# Designing a minibinder against gamma-glutamyl kinase

The target is gamma-glutamyl kinase from Roseobacteraceae.

Target sequence: MMIFWEAGLVLLAVPKTGTQAVEAALAADADIVIRNPPVQKHMPLRGYRRSIQPLFSDADTRRLETVAVIREPVAWLGSWYRYRSREDIAGTPNSTRDLDFDAFVQGYLAIPQPAFARVGAQSRFVSADGSTCGVDHLFAYERMDAFLAFLEDRLTRSITLPRTNVSPERNLELESKTLSCFKSVYASDFELHARALDA

Starting binder: MSEEEEEEYEEEFESADPETRRAILLLLVELVEDDDDDDDDVEYEVELNERSAKRLKEQQVSSSIPLENLEVEEDEERGRVVVRYRRR

Folding the sequences together gives this model.
């Protein structure tokens, strides 16, 4: 998470939405940066409102607008699946190395979720009370140009994103039945992303 | 940690501006208390400037965070403070 007092921005860092590149470009200009641990770096909107916003006056926080980037929901799970296939966590409950992508998504849909699929949801990340989107500005990862144009205008500077690390290549084939179930159970995530594409 | 390293951390934190010191402790307490479970070798890393420290509400800091576990780095060119904390 990064805060900019003069621009009036709180940049939330939804995992797997290019936030590392944005942090590398902007952290030196930010007034507050939460870098570690990952659970705090990727603090959801409700976490910001509960833990950070009360530390400041209502006058200061009223000037802050919340911003997030979200990704196409299948691609977002694909990014988690590839990330959790990395060697340094092999043989742990969080590893996806022994799973295909369809089995990973079936785990994500299961109740209770297995450890390897406990990655949260983008709709919950940007929600204030577990309902609809609560951030002031929502952008699509697939429209990074629109997000950067917004930031360049509000920060009154040029932004060049550094190269990001490429995740390991892995097959992201998904059975029609699994995809249909995912779209049904997480319909709010798909709707939210469609709205972000129109931003 | 060695005794020399512990003294260095205490000295750096104690020499920081009182408002900046209070701001760091408030922010760390909130982040640490928000963390429900895993605290094994967890490192908290936060950066803030004086402008942010001055915006924090005036309130008494109550902290269980040991000063010997804090590492404070001042970037005078940018007017920033980087704070690292480990629970161990």
């Amino acid at each position: 998470m990064m805060i900019f007092w003069e621009a009036g921005l709180v940049l939330l860092a939804v995992p797997k939405t290019g936030t590392q590149a944005v942090e590398a470009a902007l952290a030196a200009d930010a007034d507050i940066v939460i870098r570690n641990p990952p659970v705090q770096k990727h603090m959801p909107l409700r976490g910001y409102r509960r833990s950070i916003q009360p530390l400041f006056s209502d006058a200061d926080t009223r000037r802050l607008e919340t911003v997030a980037v979200i990704r196409e929901p299948v691609a977002w799970l694909g990014s988690w699946y590839r990330y959790r296939s990395r060697e340094d966590i092999a043989g742990t409950p969080n590893s996806t190395r022994d799973l295909d992508f369809d089995a990973f998504v079936q785990g994500y849909l299961a109740i209770p979720q297995p450890a390897f699929a406990r990655v949260g949801a983008q709709s919950r990340f940007v929600s204030a009370d577990g309902s609809t989107c609560g951030v002031d500005h929502l952008f699509a990862y697939e429209r990074m140009d629109a997000f950067l144009a917004f930031l360049e205008d509000r920060l009154t500077r040029s932004i060049t994103l550094p190269r990001t690390n490429v995740s390991p290549e892995r097959n992201l084939e998904l059975e029609s039945k699994t995809l249909s179930c995912f779209k049904s159970v997480y319909a709010s995530d798909f709707e939210l992303h469609a709205r972000a594409l129109d931003a | 940690m060695s005794e020399e390293e512990e003294e260095e951390y205490e000295e750096e934190f104690e020499s920081a501006d009182p408002e900046t010191r209070r701001a760091i402790l408030l922010l760390l307490v909130e982040l640490v208390e928000d963390d429900d479970d895993d605290d094994d070798d967890v490192e908290y890393e936060v950066e803030l400037n004086e402008r942010s420290a001055k915006r924090l509400k005036e309130q008494q800091v109550s902290s269980s965070i040991p000063l010997e576990n804090l590492e404070v780095e001042e970037d005078e060119e940018r007017g920033r403070v980087v704070v690292r904390y480990r629970r161990r």

All structures here are models, and every effect on binding is a prediction, not a measurement.

## Design 1: positions 30 and 35

The binder swaps E to D at position 30 and D to S at position 35. E30, in its second helix, rests against target L55, while the loop residue D35 grazes target Q40. Predicted affinity is essentially unchanged, so the starting design stays. The pose shifts and D30 meets target S51 and L55, but S35 remains peripheral.

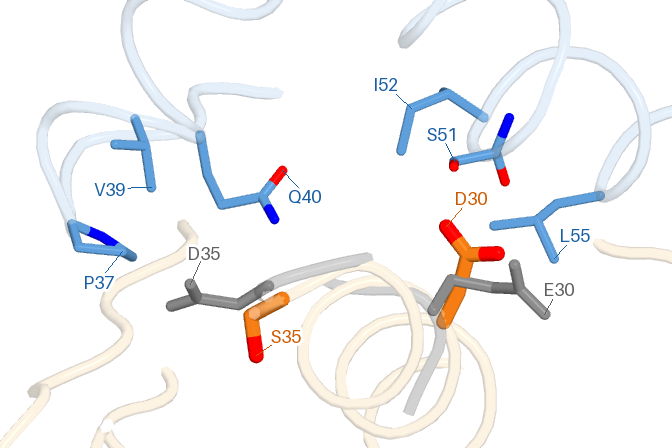
E to D at position 30 and D to S at position 35 near target Q40, S51 and L55, with old side chains gray, new ones orange and target residues blue. These views use one predicted model apiece and draw its polar contacts as dashes; a bond that most other predictions lack is treated as absent in the text.

## Design 2: positions 45 and 55

The swaps are E to P at position 45 and R to Q at position 55. E45, in the binder's first strand, makes backbone hydrogen bonds with target R35 and N36. R55, in the third helix, lies against target W5 and F56 and forms a salt bridge with D60.

Computed binding drops sharply, and no reliable pose emerges. Proline lacks a backbone NH and may disrupt the strand pairing, while glutamine cannot form a salt bridge. This design cannot separate the two effects.

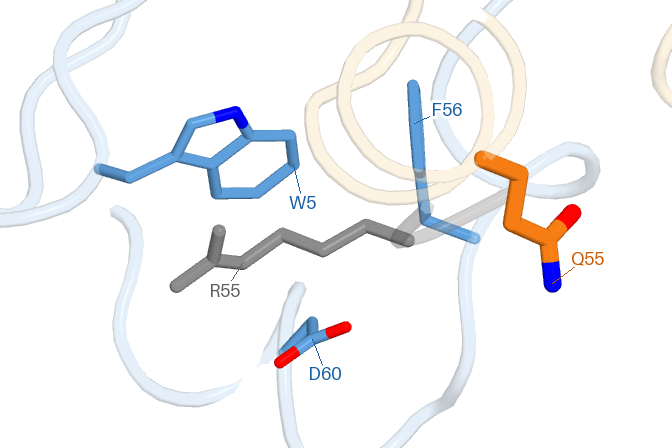
R to Q at position 55, overlaid on the earlier pose beside target W5, F56 and D60.

## Design 3: positions 44 and 45

This design swaps Y to F at position 44 and E to L at position 45. Y44 leans on target P37, and E45 supplements its backbone pairing with a hydrogen bond to target N36. Computed binding holds about level, and neither swap is kept. In a shifted pose, F44 still meets P37 and L45 preserves the pairing, suggesting that the hydroxyl and carboxylate are dispensable.

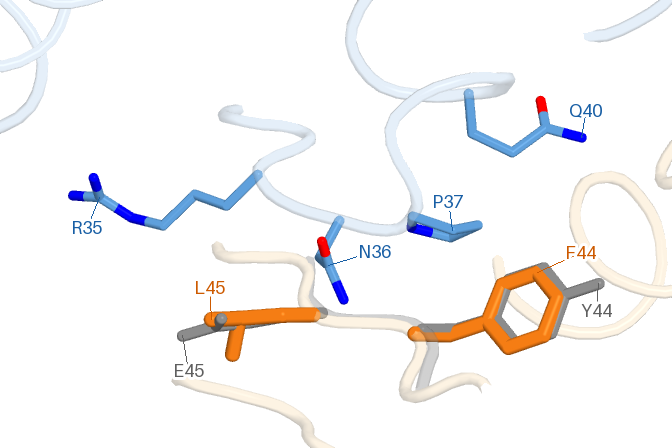
Y to F at position 44 and E to L at position 45, with target R35, N36 and P37.

## Design 4: positions 44 and 45

Here the swaps are Y to I at position 44, the binder's contact with target P37, and E to D at position 45, which pairs with target R35 and N36. Together they are predicted to weaken binding and are dropped. Both contacts survive as the pose shifts. Isoleucine may cover proline less well than a ring does, or aspartate may suit the strand poorly.

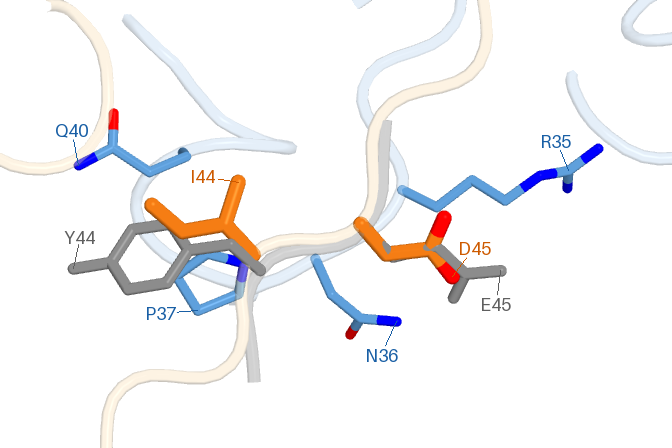
Y to I at position 44 and E to D at position 45, with target R35, N36 and P37.

## Design 5: positions 45 and 51

The binder swaps E to Q at position 45, opposite target R35 and N36, and R to N at position 51, where the third helix forms a salt bridge with target D31. Predicted affinity hardly moves, and the starting design remains the best design so far. The pose shifts, with Q45 keeping the backbone pairing and N51 only brushing target W5 and D31. The salt bridge appears expendable in this combination.

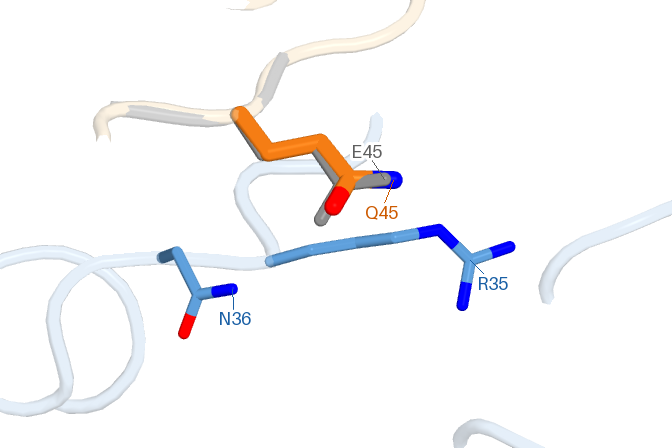
E to Q at position 45, beside target R35 and N36.

## Design 6: position 55

The swap is R to H at position 55. The arginine touches target W5 and F56 and pairs its charge with D60. Computed binding goes up, making this the best design so far.

H55 keeps the W5 contact, hydrogen-bonds to D60 and adds a backbone hydrogen bond with target S57. As the pose adjusts, binder S52 also settles against W5. A compact, polar ring probably fits this patch better than a long, flexible side chain.

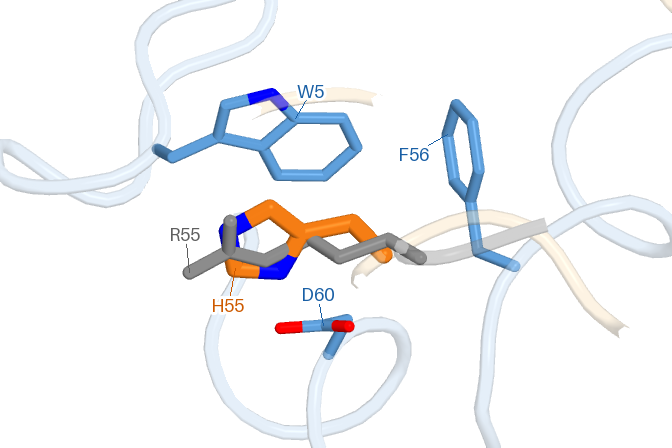
R to H at position 55, with target W5, F56 and D60.

## Design 7: position 55

This design swaps H to Q at position 55, replacing the residue that touches target W5 and bonds to S57 and D60. Predicted affinity is lower, so H55 stays. Q55 contacts W5 and F56 but makes neither hydrogen bond. Binder R51 also loses its salt bridge, and S52 its packing against W5. Polarity alone seems insufficient here. Since Q55 by itself still allows a pose, proline is the likelier cause of the collapse in design 2.

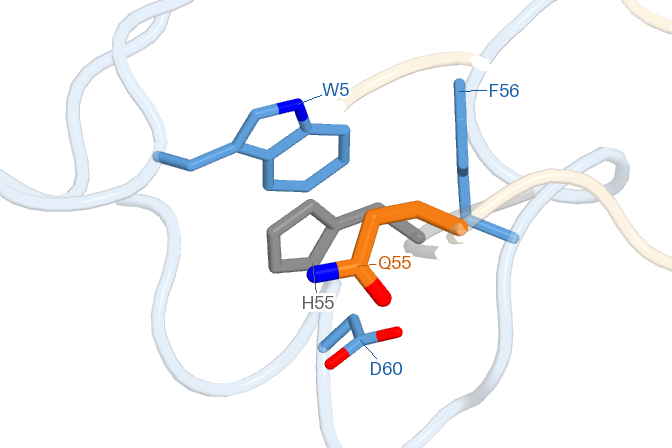
H to Q at position 55, with target W5, F56 and D60.

## Design 8: position 43

The swap is E to D at position 43, a first-strand residue that only skims target N36 and P37. It is predicted to weaken binding and is discarded. D43 is just as marginal, so the contacts do not explain the loss.

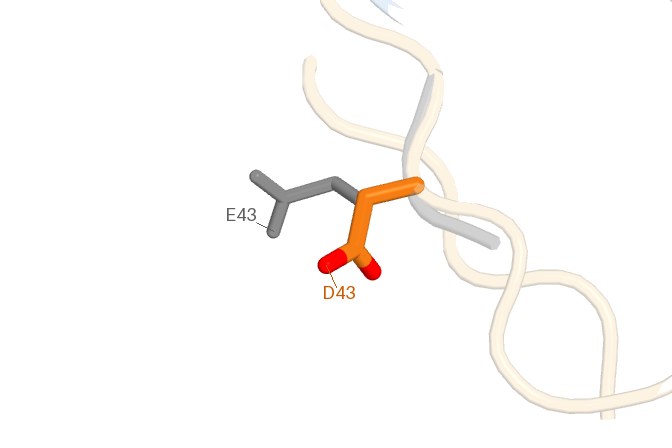
E to D at position 43, with no target residue near enough to draw.

## Design 9: position 43

The same glutamate, on the fringe of target N36 and P37, is swapped E to H at position 43. Computed binding goes down, and E43 stays. Histidine also makes only glancing contact, leaving the preference for glutamate unexplained.

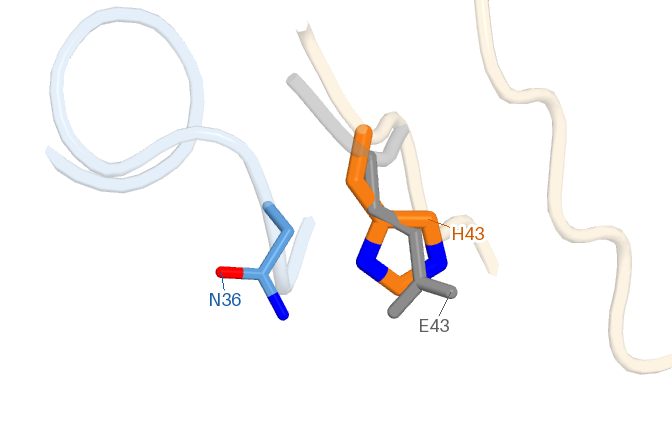
E to H at position 43, near target N36.

## Design 10: position 47

The binder swaps E to D at position 47. This strand residue shares backbone hydrogen bonding with target V33 and a salt bridge with R35. Predicted affinity falls, and the swap is rejected. D47 retains both interactions, but binder S52 no longer packs against target W5. The shorter side chain may reach R35 at some cost to the fit elsewhere.

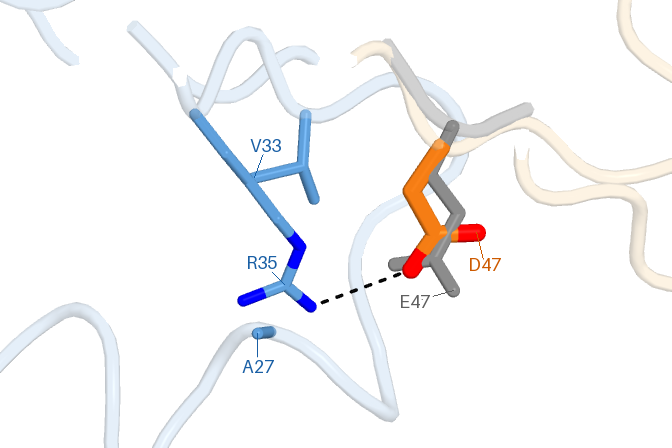
E to D at position 47, with target A27, V33 and R35.

## Design 11: position 30

The swap is E to Y at position 30, which lies against target S51 and L55 in the best design so far. Predicted affinity is much lower, so E30 stays. Y30 finds no lasting contact. Binder L26 leaves target L55 and S52 loses its packing on W5, although binder K57 gains a salt bridge with target D58. The ring is probably too bulky where these helices meet.

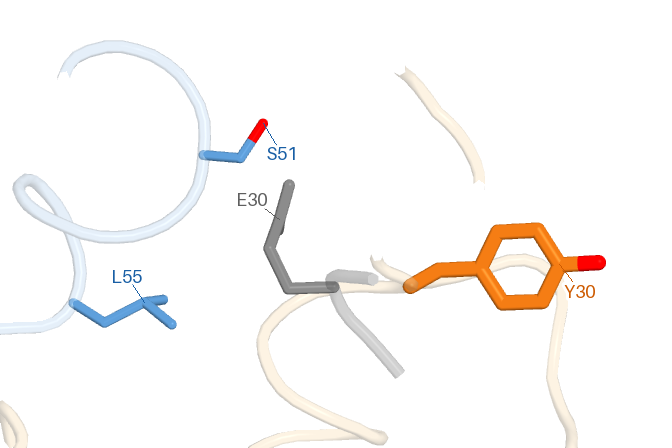
Y replacing E at position 30, beside target S51 and L55.

## Design 12: position 48

This design swaps L to D at position 48, where the binder's first strand presses on target I32. Computed binding falls steeply, no dependable pose is found, and L48 is retained. Burying a carboxylate against a hydrophobic side chain is costly, which is the likely explanation.

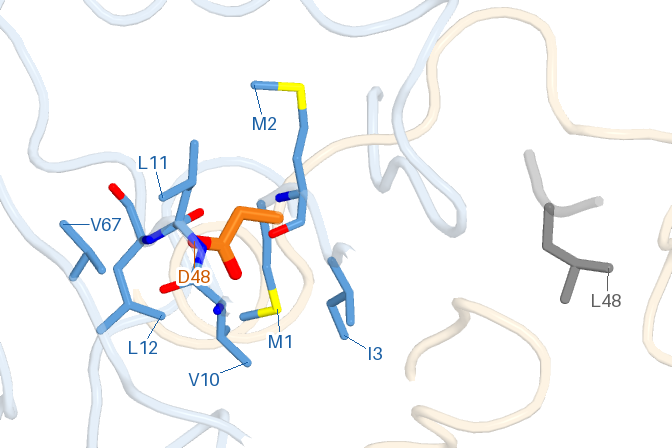
L to D at position 48, overlaid on the earlier pose with target residues including I3, V10, L11 and L12.

## Design 13: positions 27 and 56

The swaps are L to M at position 27 and L to T at position 56. Binder L27, in the second helix, lightly touches target I32, I52 and L55, while the loop residue L56 sits against target F56.

The pair is predicted to weaken binding greatly and is dropped. M27 gains a firmer contact with I32, but T56 scarcely reaches target L55 and F56. Lost hydrophobic packing is a plausible cause, though methionine may share the blame.

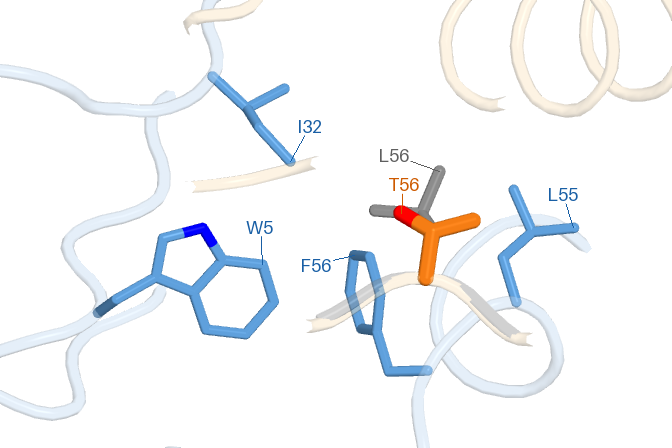
L to T at position 56, with target W5, I32, L55 and F56.

## Design 14: position 82

The swap is V to R at position 82, in the binder's third strand, where valine has no consistent target contact. Predicted affinity is higher, and this becomes the best design so far. R82 lies against target R35, while binder K57 loses its packing on target L55. The gain is surprising because like charges now sit close together. Arginines can stack, however, and the added contact may outweigh the repulsion.

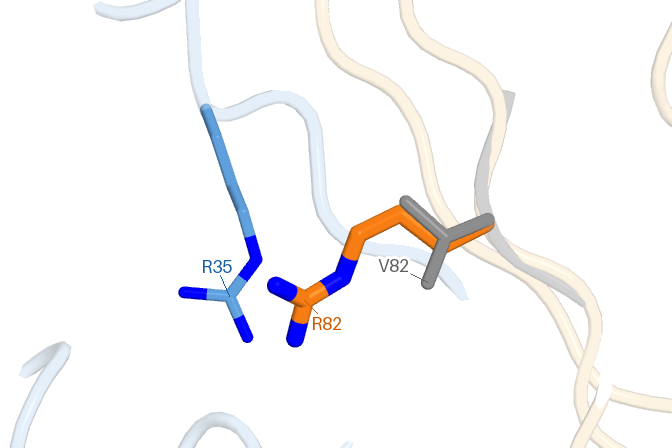
V to R at position 82, beside target R35.

## Design 15: positions 30 and 39

The binder swaps E to Q at position 30, against target S51 and L55, and D to E at position 39, a loop site with no steady target contact. Computed binding goes up, and both swaps are kept.

Q30 preserves the packing and adds a hydrogen bond to the S51 backbone, which its amide can donate and a carboxylate cannot. Binder K57 regains its packing on target L55, while L56 loses a contact with target W5. E39 stays clear of the target. The new bond is a plausible reason, but neither swap is tested alone.

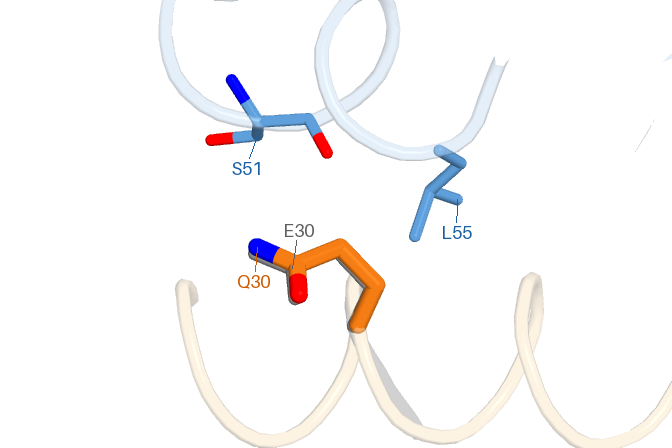
E to Q at position 30, with target S51 and L55.

## What the target wants from a binder

Design 15 is the best overall. It carries Q30, E39, H55 and R82, and its predicted affinity is far higher than that of the starting design.

Final binder: MSEEEEEEYEEEFESADPETRRAILLLLVQLVEDDDDDEDDVEYEVELNERSAKHLKEQQVSSSIPLENLEVEEDEERGRVRVRYRRR

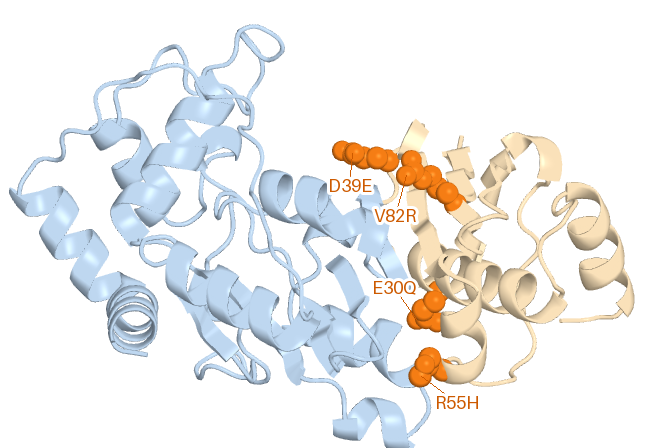
The final complex, with the target pale blue, the binder pale orange and the changed side chains as orange spheres.

The predictions favor a binder strand that pairs, through positions 45, 47 and 49, with the target's backbone from D31 to N36. Position 45 accepts varied side chains, but proline is best avoided. They also favor an aromatic ring at 44 against target P37, glutamate at 43, and glutamate at 47 and arginine at 82 beside target R35. Designs with aspartate at 43, 45, 47 or 48 all have lower predicted affinity.

Around this strand, the models favor hydrophobic packing: binder L48 on target I32, L56 on target F56, and L31 among target I34, Q40 and I52. Charged or small polar replacements at 48 and 56 look risky.

Polar contacts complete the interface. Binder D34 holds target R50 and S51, and binder S52 and K57 bond to target W5 and the P54–L55 backbone, respectively. The predictions favor histidine at 55, between target W5 and D60, and a slim side chain such as glutamine at 30, where a bulky ring should be avoided.